The target is an immunity protein 63 domain-containing protein.

Target sequence: MNRYLQVFIEVFSSIIYKYKFEVKSIDDVTILLSKKDFQLEFVMWRETTDIFYNIIISKTKIEKFSISNFIISNMNEQDRNIGVTIDSNDTPFQRNIRALKYFSNLFSRSFSGMLEGDKKWLEDYKNSPYFEEPRIIDR

Starting binder sequence: NKPLTFEQKDARALRILKEVREEFARQAEEDDDESDEERAERKGRVLSRQLIELYMGPPQEAE

The two are predicted to dock like this:
Amino acid sequence: MNRYLQVFIEVFSSIIYKYKFEVKSIDDVTILLSKKDFQLEFVMWRETTDIFYNIIISKTKIEKFSISNFIISNMNEQDRNIGVTIDSNDTPFQRNIRALKYFSNLFSRSFSGMLEGDKKWLEDYKNSPYFEEPRIIDR
Amino acid sequence: NKPLTFEQKDARALRILKEVREEFARQAEEDDDESDEERAERKGRVLSRQLIELYMGPPQEAE
Repeated sequence: MNRYLQVFIEVFSSIIYKYKFEVKSIDDVTILLSKKDFQLEFVMWRETTDIFYNIIISKTKIEKFSISNFIISNMNEQDRNIGVTIDSNDTPFQRNIRALKYFSNLFSRSFSGMLEGDKKWLEDYKNSPYFEEPRIIDR
Repeated sequence: NKPLTFEQKDARALRILKEVREEFARQAEEDDDESDEERAERKGRVLSRQLIELYMGPPQEAE
């Protein structure tokens, strides 16, 4: 019972519909947008939202890339102009909801290739100051 | 009392990145119970929290 799930589906409805994602809450802080070959993993923990791009290597292996910092740092002015900012008076819950609105806009405008499963972003990511080695997760 | 410009935010983001990486490198050399994997996850959350605040948070004053 993830308390963000309903709001997440509302905020990401256009993305879910257009790109045919399966939406799944796997625990009370984690929501997945899944396709056959990759997942976007959203972790809303306390007052922060963290995002991972999971490349499905096999039934038992995924390659997990921490992408939050990369995509946040690549926001342009239009990506930021959604008429909503995180407010100092927001509760942690409200804070994460506002961040999700920014991320939905950001993915749609500037990172639609990620949503399509195009891996060209990996080259830019590896060359960025925000590159982190992926974690290999056995499942 | 002026809000940060876009360029000032980007410069601060790179400083945050450097400082967080340096702090976690120091922590990795200390004898503690946290695994390398747990430390990397905690580092990612710390960094994400600060960058979200910087770019999406309330206006911050320059300097």

All structures and changes in binding described here are computed predictions, and none has been confirmed by measurement.

The first design is Lys43Asp + Ser48Asp + Ile52Val, all in the binder's second helix. The starting sequence has no reliable placement on the target, so the old residues have no assignable contacts. The variant is predicted to engage the target less strongly than the starting sequence. It also lacks a reliable placement, which leaves the loss unexplained, and the starting sequence remains the parent.

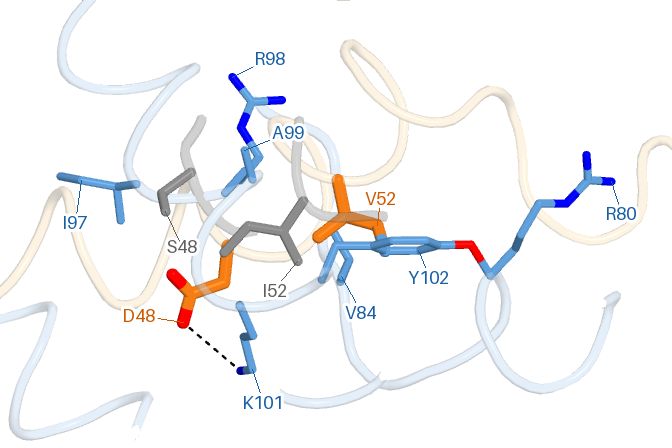
Ile52Val and Ser48Asp near target Arg98, Ala99 and Tyr102, with the old binder laid onto the new pose (old side chains gray, new ones orange, target residues blue). Only one of the repeated predictions is pictured each time, with dashes for its possible hydrogen bonds; some don't hold up in repeat predictions, and the text doesn't count them.

Glu41Lys + Glu53Asp changes two glutamates of the same helix, again without known contacts. This variant behaves as an improved binder in the prediction and becomes the parent sequence. A defined pose emerges, in which Asp53 forms a salt bridge with target Arg95 and Lys41 has no lasting contact. The charge pair may help position the helix, though neither mutation is tested alone.

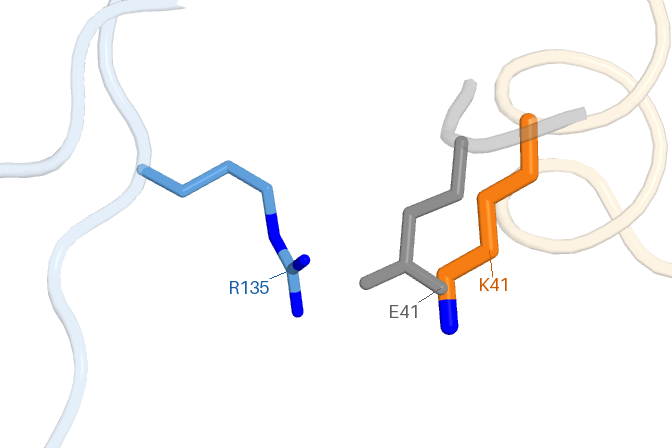
Glu41Lys, shown with target Arg135.

Next is Leu14Met + Met56Leu. Leu14, in the first helix, rests against target Pro129. Met56, at the end of the second, lies among target Met75, Ala99, Tyr102 and Phe103, and its backbone hydrogen-bonds to target Arg80. Against the parent sequence, the computed outcome is strongly negative for binding, and both mutations are dropped. The pose becomes uncertain. Both swaps keep hydrophobic character, so shape may matter: branched leucine might not fit where flexible methionine does.

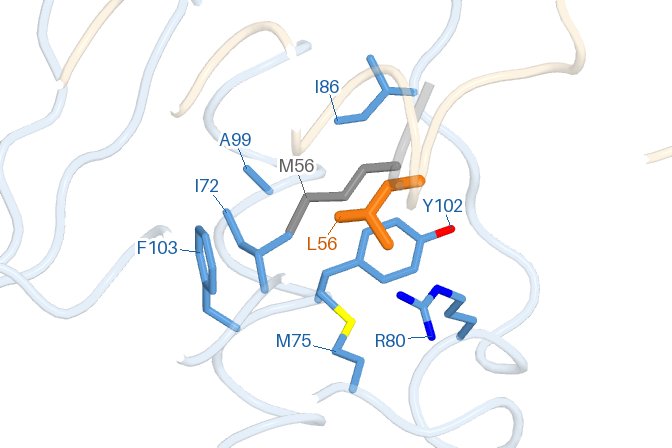
Met56Leu with target Ile72, Met75, Ala99, Tyr102 and Phe103.

Gly44His adds a side chain at a second-helix position with no consistent target contact. Under this mutation, predicted binding is better, and His44 is carried forward. It hydrogen-bonds to target Ser68, Asn69 and Glu132. Imidazole can both donate and accept hydrogen bonds, which probably suits this polar patch, and replacing glycine may also steady the helix.

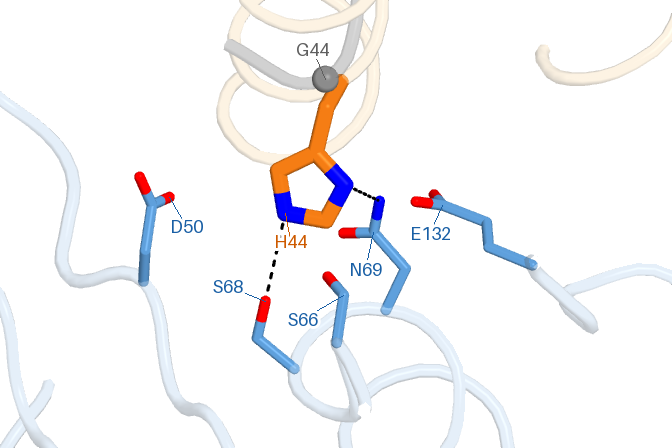
Gly44His with target Asp50, Ser66, Ser68, Asn69 and Glu132.

In Phe6Glu + Glu37Asp + Leu51Tyr, the original Phe6 of the first helix lies against target Asn76, Glu77 and Arg80. In the second helix, Glu37 pairs with target Arg135, and Leu51 touches target Asn69 and Tyr130. The variant should, by prediction, bind far less tightly than the parent sequence, which stays. No dependable pose remains. Trading an aromatic ring for a charge, or crowding the leucine site with tyrosine, could each be responsible.

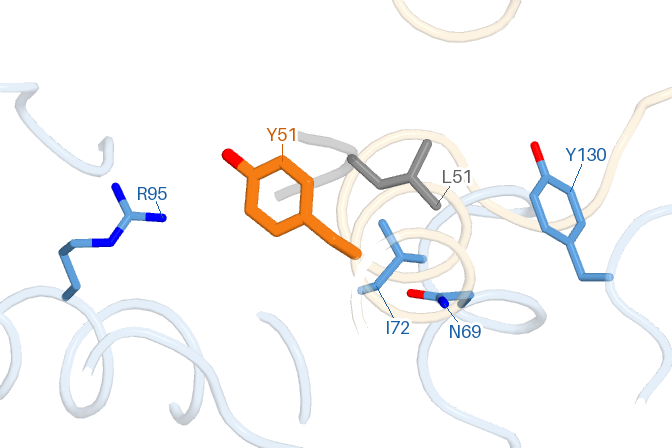
Leu51Tyr laid onto the earlier design's pose, with target Asn69, Ile72, Arg95 and Tyr130.

Leu51Met + Met56Phe revisits the leucine beside target Asn69 and Tyr130 and the methionine in the hydrophobic pocket, which now includes target Ile86. The variant is modelled to engage the target much less strongly and is set aside. Met51 no longer reaches target Tyr130. Phe56 keeps target Ala99 and Tyr102 and touches target Arg95, but loses target Met75, Ile86 and Phe103. Binder residues 48, 52 and 55 also lose contacts, suggesting that the rigid ring may sit poorly in the pocket and disturb the helix.

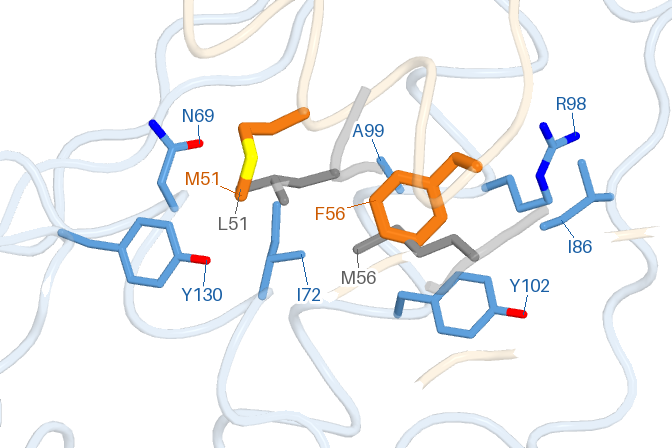
Met56Phe and Leu51Met with target Asn69, Ile72, Ala99, Tyr102 and Tyr130.

Glu37Ile + Asp53Glu alters the residues that form salt bridges with target Arg135 and Arg95, respectively. The variant behaves as a severely compromised binder in the model, so the parent sequence stands. Its placement is unresolved. Isoleucine cannot pair with arginine, and Glu53 restores a residue found in the earlier sequences that lacked a defined pose, so either change may contribute.

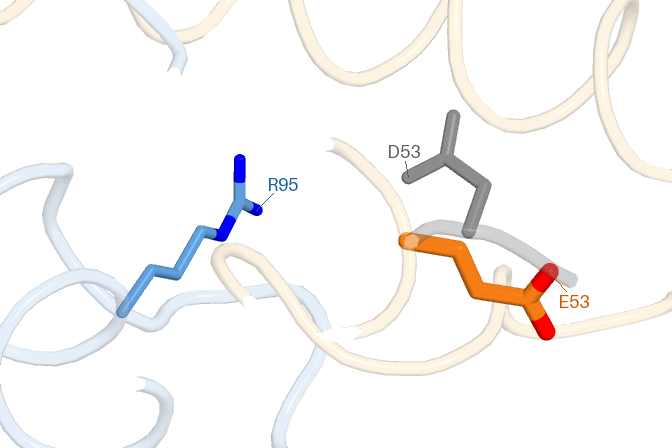
Asp53Glu with target Arg95.

Glu37Asp + Ser48Leu + Gln50Arg lies wholly in the second helix. Glu37 pairs with target Arg135, Ser48 hydrogen-bonds to target Asn69, and Gln50 has no regular partner. The computed outcome relative to the parent sequence is positive for binding, and all three mutations are kept. Asp37 preserves the salt bridge, while Arg50 stays free. Leu48 settles against target Thr48 and Asp50, and binder His44 gains a hydrogen bond to target Asp50. Fuller coverage of this target strand plausibly outweighs the contacts that binder Arg45 and Ile52 give up.

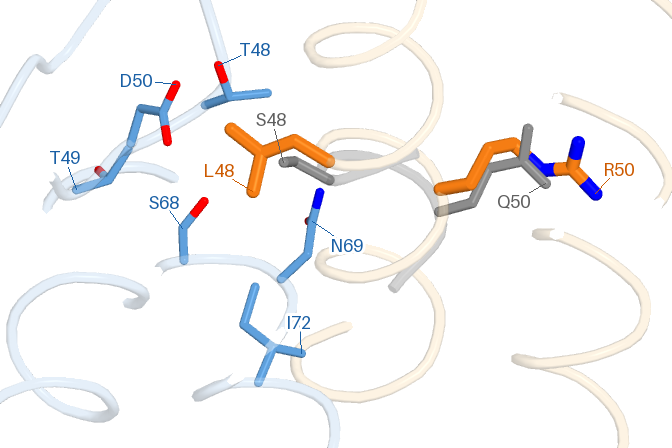
Ser48Leu and Gln50Arg with target Thr48, Asp50, Ser68 and Asn69.

Gly57Val changes the loop just after the second helix, where the glycine backbone hydrogen-bonds to target Arg80. With valine here, predicted binding is much worse, and glycine is retained. That hydrogen bond survives, but the neighbors suffer: binder Met56 loses its backbone bond to target Arg98, and binder Pro58 leaves target Ser88. The turn probably needs a backbone shape that glycine adopts easily and β-branched valine resists.

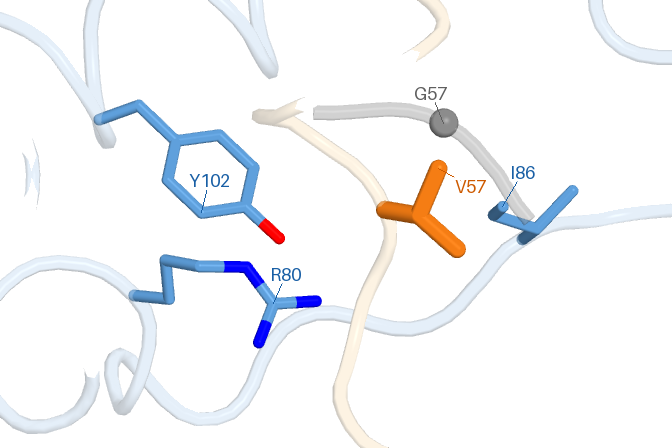
Gly57Val with target Arg80, Ile86 and Tyr102.

Val20Ile + Glu38Asp + Lys43Ser affects one first-helix and two second-helix residues, none in sustained contact with the target. The variant is expected to bind far less tightly than the parent sequence and is discarded. It has no trustworthy pose. The contacts do not explain this, although aspartate and serine favor helices less than the residues they replace.

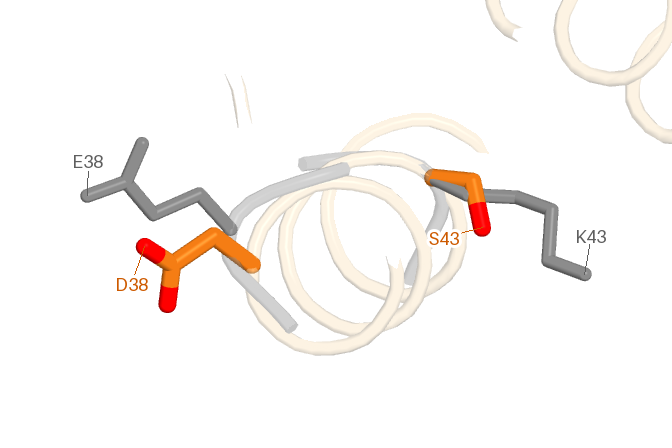
Glu38Asp and Lys43Ser laid onto the earlier design's pose, with no target residue near enough to draw.

Glu29Ala + Lys43Ser changes one residue in each helix, both without stable target contacts. The variant is predicted to engage the target less strongly, and the parent sequence is unchanged. The new residues make no contacts either, so any effect is presumably indirect, through the binder's fold or charge.

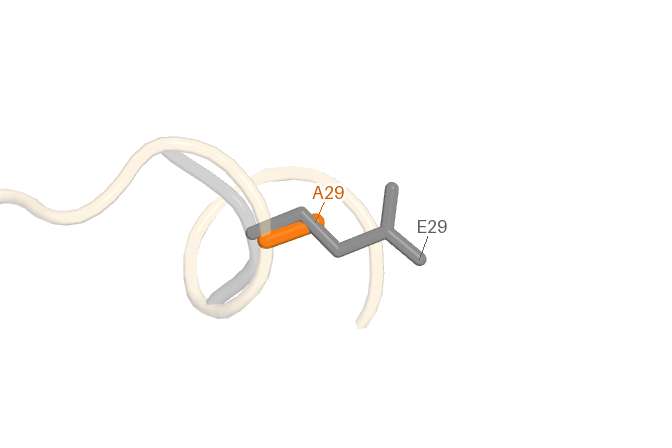
Glu29Ala, with no target residue near enough to draw.

Phe6His + Leu14Lys + Leu48Ile replaces three hydrophobic residues. Phe6 covers target Met75, Asn76, Glu77 and Arg80, Leu14 meets target Pro129, and Leu48 meets target Thr48 and Asp50. In the prediction this variant is a greatly weakened binder, and it is not kept. His6 touches only target Asn76, and Lys14 has no lasting contact. Ile48 holds the leucine's partners and adds target Ser68, although binder His44, Ile52 and Met56 each lose a contact. Reduced nonpolar packing by the first helix is a likely contributor.

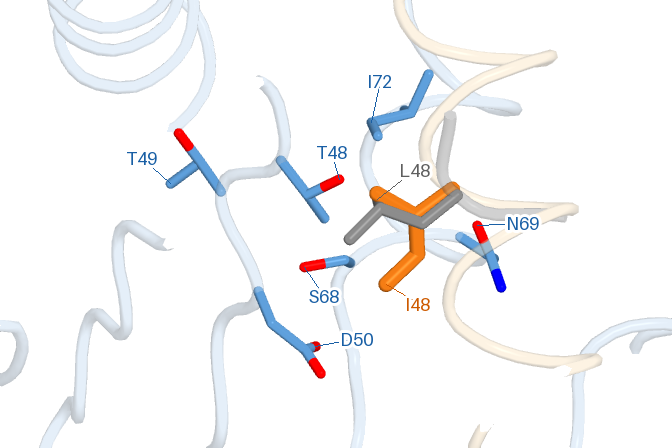
Leu48Ile with target Thr48, Asp50, Ser68 and Asn69.

Lys2Pro + Glu61Pro changes the two terminal loops, at residues that do not hold on to the target. Compared with the parent sequence, the computed outcome is sharply negative for binding, and neither proline is adopted. The prolines make no persistent contacts. Binder Asp10 and Tyr55 gain interactions with target Arg80, but Phe6 leaves target Met75 and Leu14 leaves target Pro129. Stiffer ends may shift the first helix, though the link is unclear.

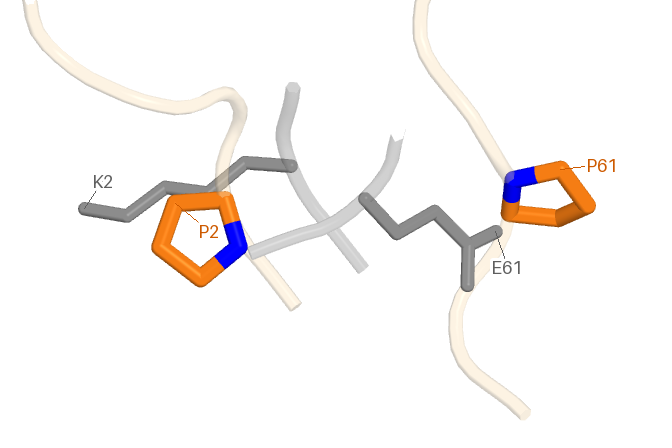
Lys2Pro and Glu61Pro, with no target residue near enough to draw.

Lys9Met + Val20Ile falls in the first helix, where Lys9 holds a positive charge close to target Arg80 and Val20 has no steady partner. Under these mutations, modelled binding is better, and the variant becomes the parent sequence. Met9 lies against target Arg80, while Ile20 remains out of contact. Binder Leu4 gains a backbone hydrogen bond to that arginine as Tyr55 loses one, Phe6 moves toward target Asn74, and Leu47 meets target Tyr130. Replacing charge repulsion with packing is the likeliest explanation, though Ile20 may contribute.

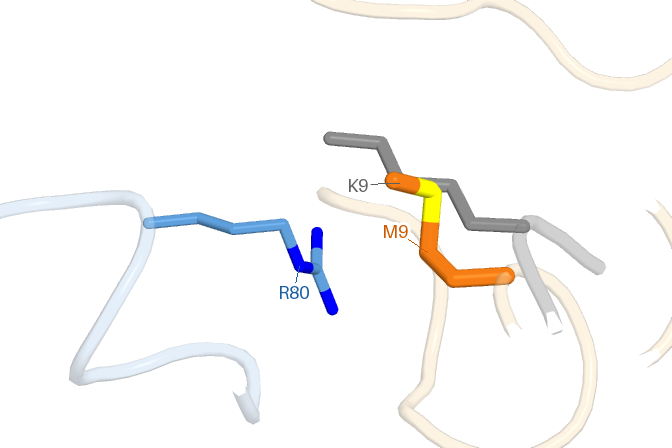
Lys9Met with target Arg80.

His44Asn + Leu47Gln + Leu48Asn alters the middle of the second helix. His44 hydrogen-bonds to target Asp50, Ser66, Asn69 and Glu132. Leu47 contacts target Asn69 and Tyr130, and Leu48 contacts target Thr48, Asp50 and Asn69. The variant is expected to bind much less tightly, so the parent sequence stays. Asn44 keeps those bonds except the one to target Glu132, and Gln47 only grazes target Asn69. Asn48 bonds to target Ser68, Asn69 and the Thr49 backbone. The new hydrogen bonds apparently cannot replace the packing of the ring and the leucines.

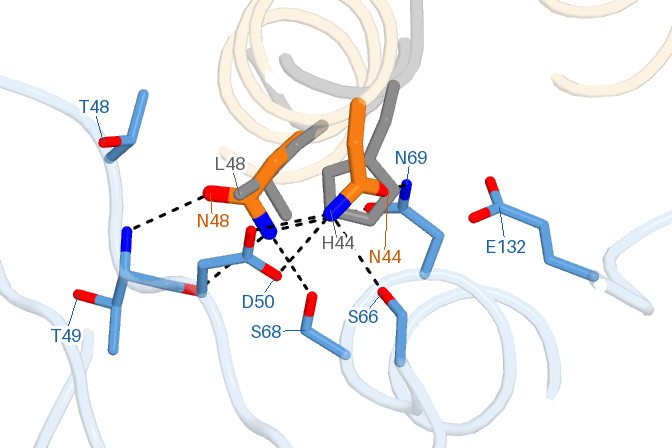
Leu48Asn and His44Asn with target Thr49, Asp50, Ser66, Ser68, Asn69 and Glu132.

Leu48Ser + Tyr55Phe changes the same leucine, on target Thr48, Asp50 and Asn69, and a second-helix tyrosine lying against target Ile72, Ser73, Met75 and Arg80. The variant is computed to engage the target far less strongly and is rejected. The binder shifts, leaving Ser48 just brushing target Asp50 and Phe55 in faint contact with target Ile86 and Tyr102. Binder His44 also loses its hydrogen bond to target Asp50. The leucine's bulk, the tyrosine's hydroxyl or both may be needed to seat the helix.

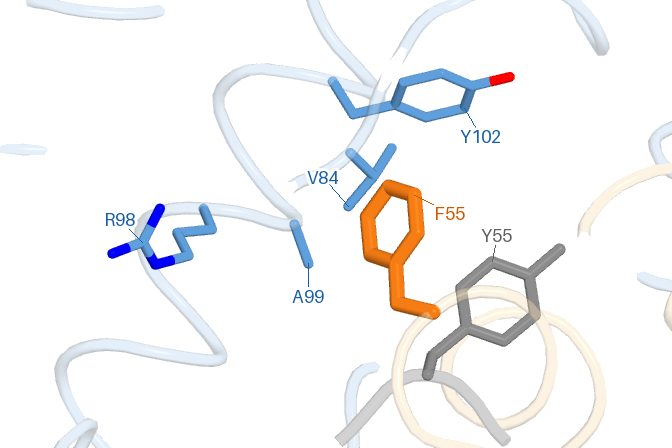
Tyr55Phe near target Val84, Arg98, Ala99 and Tyr102, with the old binder laid onto the new pose.

The best design overall carries Lys9Met + Val20Ile + Glu37Asp + Glu41Lys + Gly44His + Ser48Leu + Gln50Arg + Glu53Asp. It has a confidently modelled interface and is predicted to bind far better than the starting sequence.

Final binder sequence: NKPLTFEQMDARALRILKEIREEFARQAEEDDDESDDERAKRKHRVLLRRLIDLYMGPPQEAE

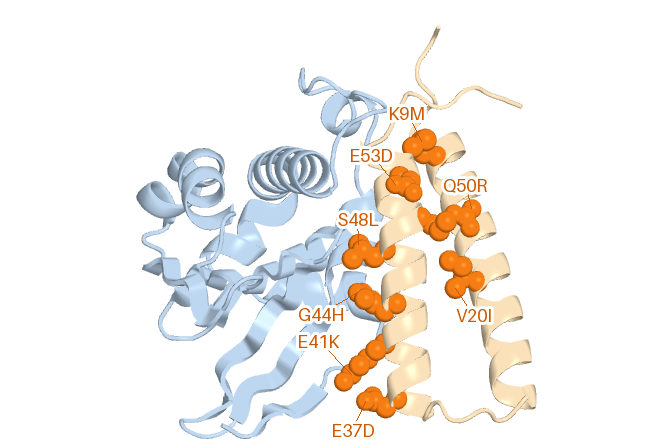
The final complex, with the target pale blue, the binder pale orange and side chains that differ from the start as orange spheres.

The predictions favor a binder whose second helix carries most of the interface. It has histidine at 44 for the polar patch around target Asp50, Asn69 and Glu132, leucines at 47 and 51 against target Asn69 and Tyr130, and leucine at 48 on the target strand. Tyr55 lies over target Ile72 and Met75, flexible Met56 fills the pocket at target Ala99, Tyr102 and Phe103, and glycine follows at 57. An acidic residue at 37 pairs with target Arg135. Aspartate is favored at 53, although its salt bridge is absent from the final model. The first helix adds nonpolar contacts through Phe6 by target Met75, Met9 on target Arg80, and Leu14 and Leu17 on target Pro129.

The predictions disfavor a positive charge beside target Arg80, polar replacements for the packing residues, leucine or phenylalanine at 56, valine at 57, and the paired terminal prolines. Only the preferences at 44 and 57 rest on single mutations, and the others are inferred from combined changes and modelled contacts.